# Substitutions in a minibinder against a Brevibacillus DUF4177 protein

The site on this DUF4177 domain-containing protein from Brevibacillus posed a mixed chemical problem. Aromatic and aliphatic side chains lay among arginines, threonines and exposed backbone, so a binder had to cover nonpolar surface without stranding polar groups. All structures and changes in binding described here were computed, not measured.

Target sequence: MEKAIVFYKTRGKDQDEINQRQQTINEFISKKGWQLSKVVHDLEEFNGELLSGDYQYSVLYNTTDIRDFMERTHVYIINIRQGMKIYSAFLNMDITPAHLRKKFGVKLSTNNEDQRKN

Starting binder, 72 residues in three helices: QEVEEFFFFIFPNFEDVLKYFIEDLEEEIEIVEKKIRNSKDSDDIEELIEQLNYLYEWKADAKEELKKREKR

The two are predicted to dock like this:
Amino acid sequence: MEKAIVFYKTRGKDQDEINQRQQTINEFISKKGWQLSKVVHDLEEFNGELLSGDYQYSVLYNTTDIRDFMERTHVYIINIRQGMKIYSAFLNMDITPAHLRKKFGVKLSTNNEDQRKN
Amino acid sequence: QEVEEFFFFIFPNFEDVLKYFIEDLEEEIEIVEKKIRNSKDSDDIEELIEQLNYLYEWKADAKEELKKREKR
């Protein structure tokens, strides 16, 4: 079962808004048949999880959860370099940045995955 | 060789990152605009309009940053 990591911000949101976002994400992941492995609400923690290589998918509630454009660029580049895809549960679609992926993406090869870090 | 995953993402080729980020923002704008036109749910439209406003702000910020770097 393919694993998803989830990020959305809770700061400044009441509990009803948080519950609605989590429900939207749960429904999205359920329809995909993925494992919801972890939900994080802190961007530094999210970036750390992305670097672990344990997940195939990132799921945001929506792209506006990362309000700073530099932080958003950074998250996208990490996902691309890890060979992951990015989804918006609200938009119900793959939002992986195709142009960034074409330029900065890592060639996906089973024989080169973890041993190329030297 | 240093491990520079964050340095590589932030420092080298950032001008190119901005160029491709702008192209991807333009694609997302088109998608969101289409969803606004096709949606009949007023709450979804409100969220989509908010997203669209941020996308235009990000595109403008990225273009401004790109111009600063090209002048140097």

Each step was compared with the parent sequence, the best design up to that point. Residues belong to the binder unless assigned to the target.

## D16A

D16A was examined first, and predicted binding was essentially unaffected. In helix 2, aspartate and alanine alike only grazed target F104, leaving little to gain or lose. The parent sequence was retained.

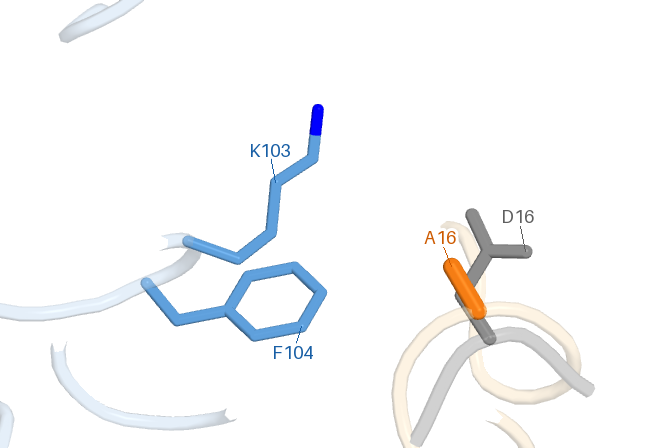
D16A near target K103 and F104, with the old side chain gray, the new one orange and target residues blue. Each close-up shows one of several predicted models, with close polar atoms joined by dashes; the discussion ignores those that don't recur across predictions.

## E27D, E28N and Q51I

Once E27D, E28N and Q51I were introduced, the modelled interaction weakened, and the set was dropped. D27 kept a hydrogen bond to target H99, but N28 lost the glutamate's hydrogen bond to target T63 and salt bridge with R72. In helix 3, I51 replaced hydrogen bonds to target N62 and T63 with nonpolar contact. Lost polar pairing plausibly contributed, although no substitution was isolated.

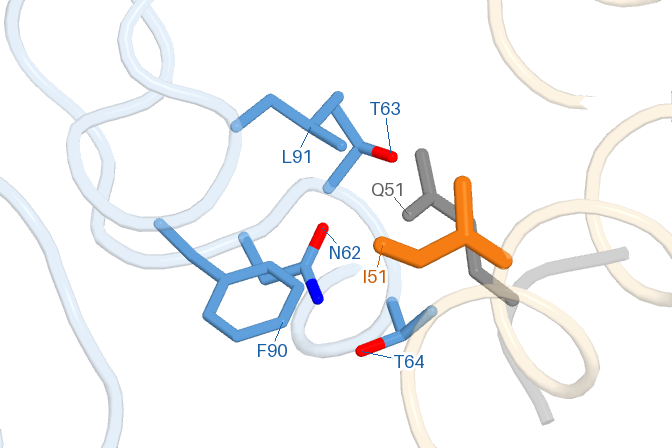
Q51I with target N62, T63, T64, F90 and L91.

## D16E and Y54D

D16E with Y54D was neutral for predicted binding and was not kept. E16 formed a salt bridge with target K103. In helix 3, Y54 had rested against target T64 and R67 and hydrogen-bonded to the latter, whereas D54 paired with R67 by charge. The new salt bridges may only have offset the lost ring contact.

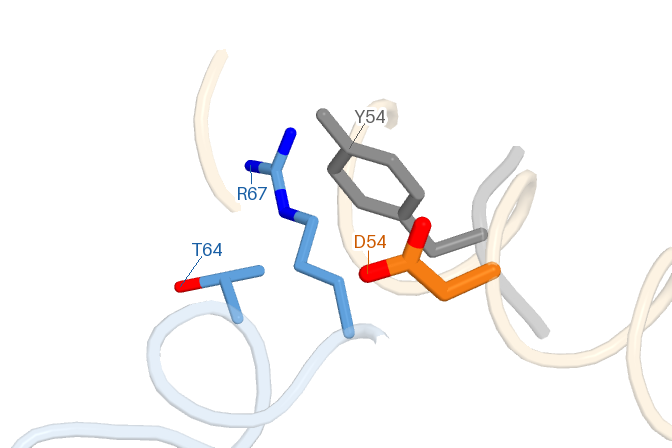
Y54D with target T64 and R67.

## Q51S and E65W

With Q51S and E65W, the binder was expected to bind about as tightly. S51 kept the hydrogen bond to target N62 but lost T63 and T64. W65 lay against target F69 and M70, where glutamate had made no steady contact. The parent sequence stood.

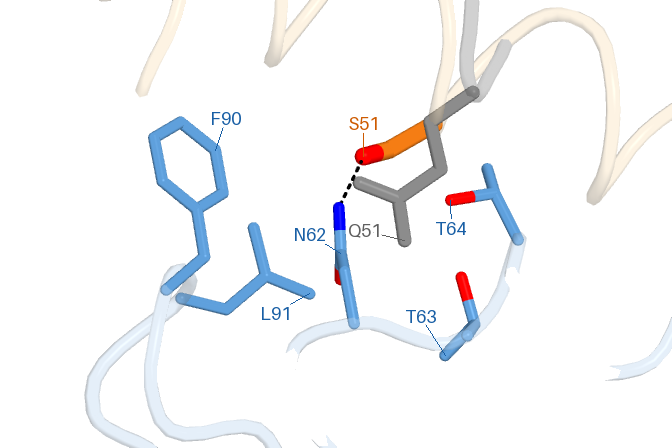
Q51S with target N62, T63, T64, F90 and L91.

## F6K, F9W and L55W

F6K, F9W and L55W lowered predicted affinity and were discarded. In helix 1, K6 abandoned the phenylalanine's contacts with target L51 and H74, while W9 picked up L51. W55, like the leucine before it, only skimmed the target. Elsewhere, hydrogen bonds to target H99 and T63 were lost, so the cost may have been partly indirect.

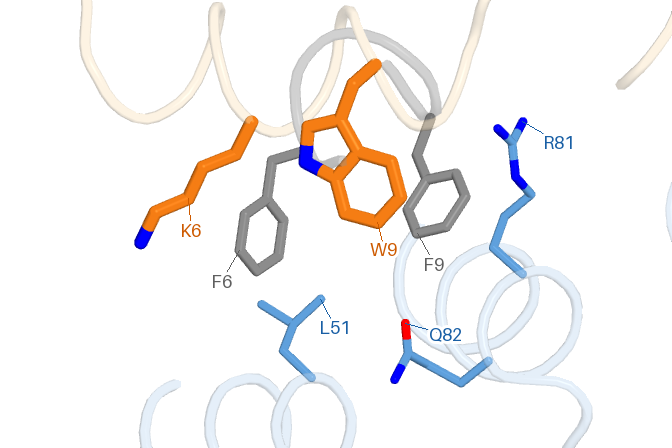
F9W and F6K with target L51, R81 and Q82, the old binder superimposed on the new pose.

## F9M

F9M was made alone, with no appreciable change in computed binding. F9 had only brushed target R81, and methionine found no steady partner, suggesting a peripheral position. It was not adopted.

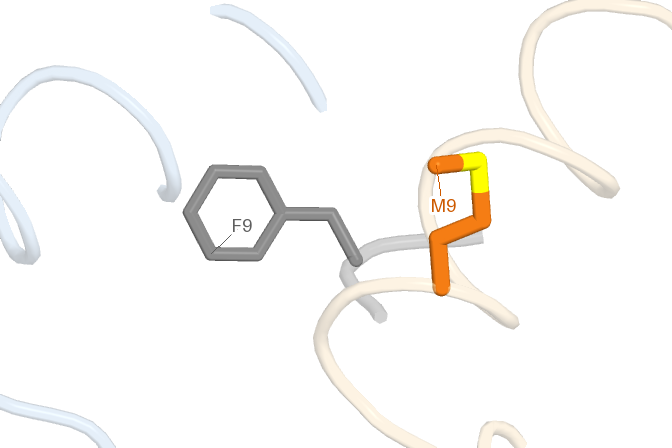
F9M, with the old binder superimposed on the new pose and no target residue close enough to draw.

## E4R, E23L and W58F

When E4R, E23L and W58F were examined, predicted binding was enhanced. Position 4, in a loop, made no steady target contact before or after. L23 stayed against target H99 without the glutamate's hydrogen bond. F58 gave up the tryptophan's hydrogen bond to the backbone of target R67, but remained against F69 and R72 and added D68. The contacts did not clearly explain the gain. All three substitutions entered the parent sequence.

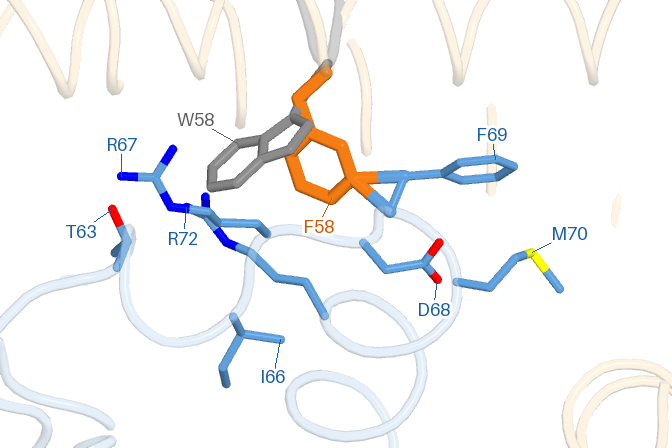
W58F with target T63, I66, R67, D68, F69, M70 and R72.

## F7Y, F11Y and D24G

Once F7Y, F11Y and D24G were introduced, the modelled interaction weakened sharply, and they were rejected. F7 had contacted target H74, and F11 target I77, R81 and F104; neither tyrosine held these contacts. In helix 2, D24 had hydrogen-bonded to target H99 and the backbone of A98, H99 and L100. Glycine removed this network and can also destabilize a helix, making it a likely contributor.

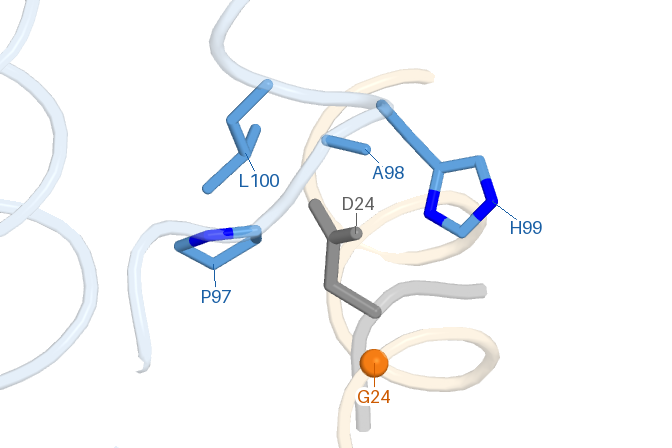
D24G with target P97, A98, H99 and L100.

## R4Y, E28D and D44F

R4Y, E28D and D44F amounted to a predicted downgrade and were not kept. Y4 gained contact with target H74, but F44 lost the aspartate's contact with target F90. D28 retained the charge of E28 yet lost its bonds to target T63 and R72, presumably for lack of reach.

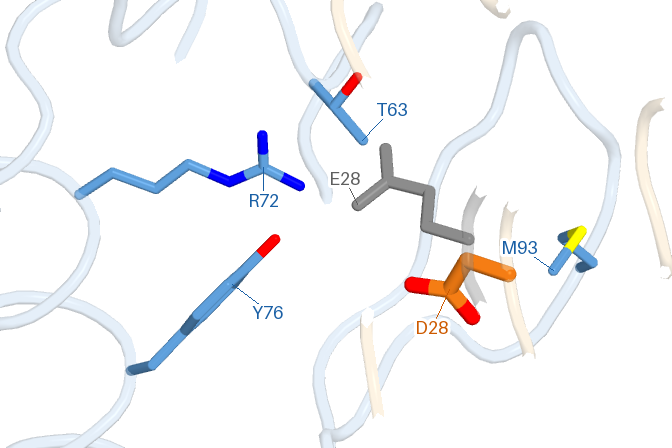
E28D with target T63, R72, Y76 and M93.

## F21L and Q51T

With F21L and Q51T, the binder was expected to bind more tightly. In helix 2, L21 kept target Y76 but released R72 and L100. T51 kept the hydrogen bond to target N62 and exchanged T63 and T64 for L91. Nearby, V17 reached target L100 and V32 reached L91, while E28 lost its bond to T63. The smaller side chains may have let the helices settle differently. Both were carried forward.

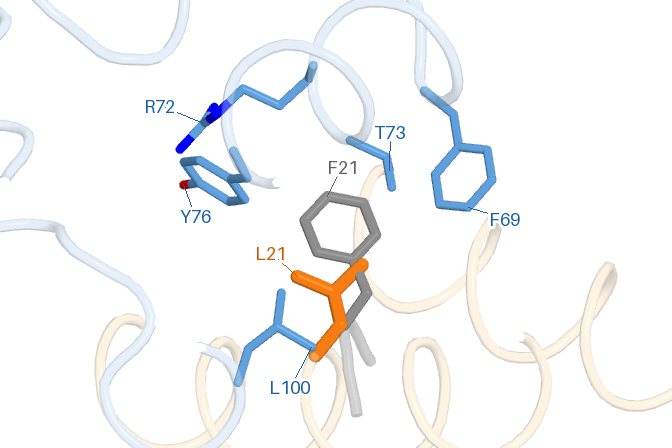
F21L with target F69, R72, T73, Y76 and L100.

## F8V, I31V and E65L

F8V, I31V and E65L left the binder about equally potent in the prediction. V8 lost only a marginal contact with target I77, while V31 and L65 preserved contacts with target M93 and F69, respectively. The parent sequence was unchanged.

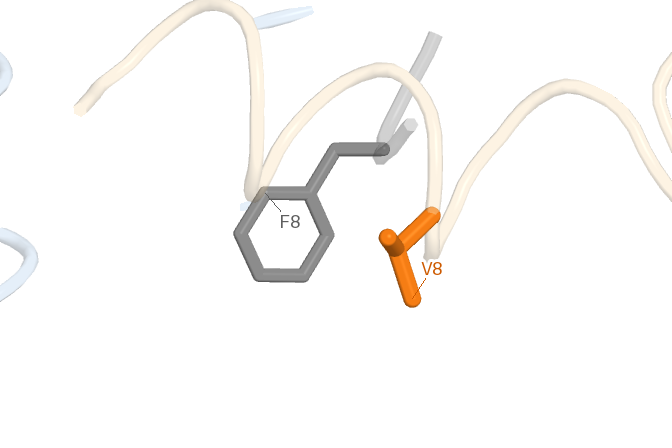
F8V, with the old binder superimposed on the new pose and no target residue close enough to draw.

## T51S

T51S was made next, and the computed outcome was essentially no change. Serine kept the hydrogen bond to target N62 but lost contact with L91, suggesting that threonine's methyl group contributed little. T51 was retained.

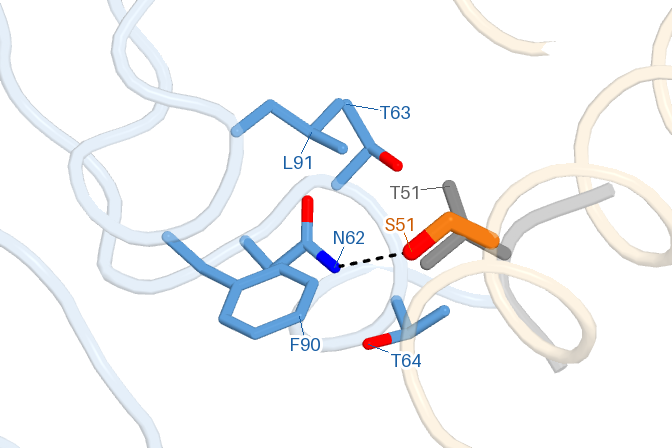
T51S with target N62, T63, T64, F90 and L91.

## K35W and E47L

When K35W and E47L were examined, predicted binding was greatly diminished. W35 lay against target L91 and M93 but lost the lysine's hydrogen bond to the L91 backbone. In helix 3, L47 kept target F90 while forfeiting a salt bridge with target R21 and a hydrogen bond to Y61. Nonpolar contact apparently could not replace these bonds, and both substitutions were discarded.

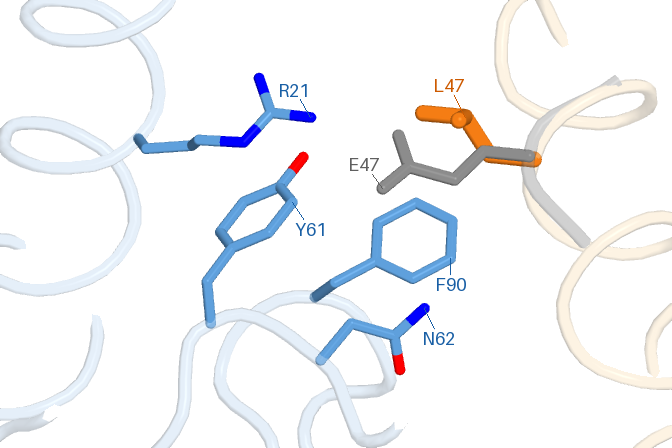
E47L with target R21, Y61, N62 and F90.

## D24A and E47Q

Once D24A and E47Q were introduced, the modelled interaction weakened, and the pair was dropped. A24 touched target P97 but made none of the aspartate's hydrogen bonds. Q47 kept the bond to target Y61 but lost the R21 salt bridge. Because alanine suits helices, this pointed to the missing carboxylates, though their shares were unresolved.

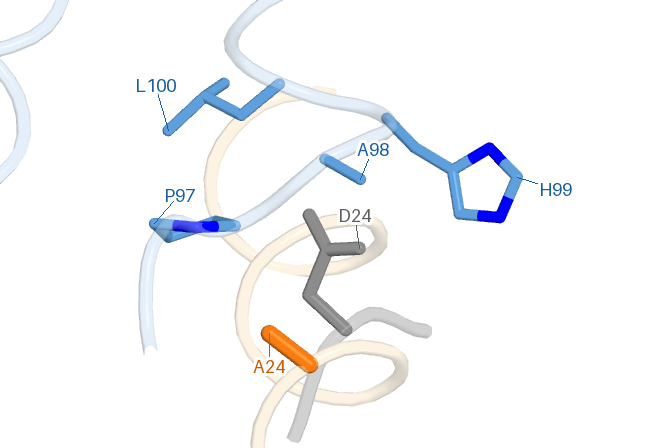
D24A with target P97, A98, H99 and L100.

## F8W, E28Q and F58W

F8W, E28Q and F58W were together neutral for predicted binding and were not adopted. W8 reached target T73, H74 and I77. Q28 hydrogen-bonded to target Y76 and the I95 backbone, where E28 had by then made only glancing contacts. W58 kept the phenylalanine's partners and added a hydrogen bond to target T73. Y54 lost its bond to target R72, but the contacts did not otherwise explain the lack of gain.

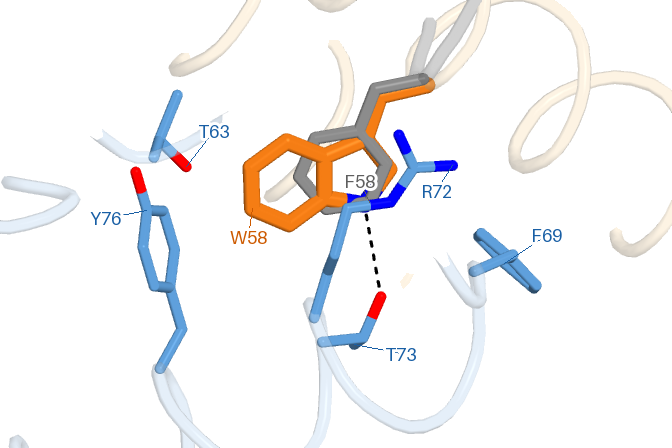
F58W with target T63, F69, R72, T73 and Y76.

## E5S and F9G

With E5S and F9G, the binder was expected to bind about as tightly. Only faint contacts with target H74 and M70 disappeared, again placing these helix 1 positions at the margin. The parent sequence stood.

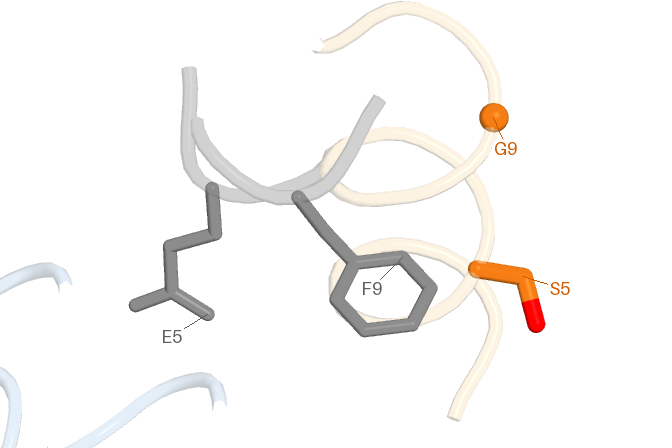
E5S and F9G, with the old binder superimposed on the new pose and no target residue close enough to draw.

## V32L and E57F

V32L and E57F left predicted affinity about equal and were not kept. L32 met target L91 more loosely than valine had, F57 lost the glutamate's salt bridge with target R67, and E47 disengaged from target Y61. These contacts appeared dispensable in this setting.

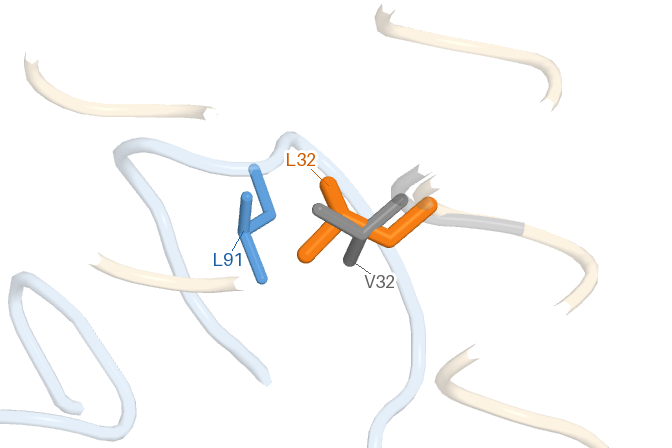
V32L with target L91.

## Y54D

Y54D was made alone, and the computed outcome was an improvement. Tyrosine had lain across target T63, T64, R67 and R72, hydrogen-bonding to R72 and the I66 backbone. Aspartate kept T64, hydrogen-bonded to T63 and formed salt bridges with both arginines. When it accompanied D16E earlier, to no net effect, it had paired only with R67, so the intervening substitutions may have brought R72 within reach. It was carried forward.

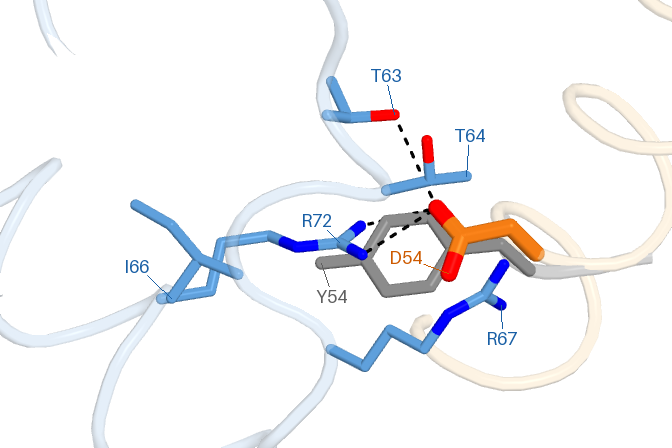
Y54D with target T63, T64, I66, R67 and R72.

## The resulting design

The best design carried E4R, F21L, E23L, Q51T, Y54D and W58F. Its predicted binding was far better than that of the starting binder, and its interface was modelled with confidence.

Final sequence: QEVREFFFFIFPNFEDVLKYLILDLEEEIEIVEKKIRNSKDSDDIEELIETLNDLYEFKADAKEELKKREKR

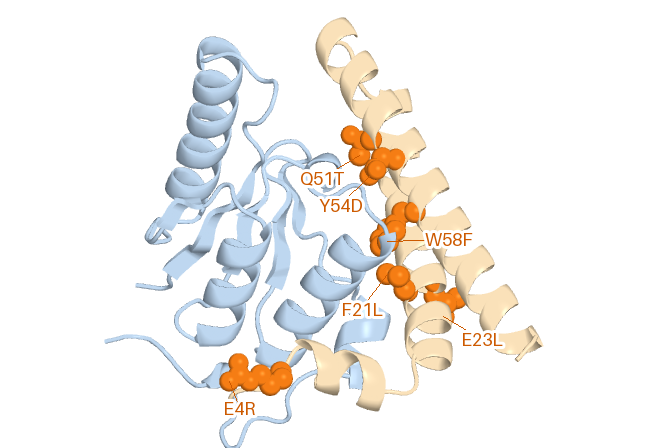
The final complex, with the target pale blue, the binder pale orange and side chains that differ from the start as orange spheres.

## What the target wants from a binder

The predictions favored an interface carried by helices 2 and 3, with well-placed carboxylates: D24 against the target's A98–L100 backbone, E47 near target R21 and Y61, and D54 between target R67 and R72. Only the last was supported by an isolated substitution. Position 51 suited a small hydroxyl side chain facing target N62, and K35 supplied a hydrogen bond to the target's L91 backbone.

Nonpolar side chains covered the rest: F14 on target M70, V17 and Y20 on target L100 and F104, L18 and an aromatic residue at 58 on target F69, I31 on target M93, and L48 on target F90. Leucine sufficed at 21, and positions 5, 8, 9, 16 and 65 were tolerant.

The predictions disfavored combinations that removed the carboxylate at 24 or 47, replaced the polar K35 or Q51 with a hydrophobic residue, shortened E28, or disturbed F6, F7 and F11. Extra aromatic bulk at the margins brought no predicted benefit.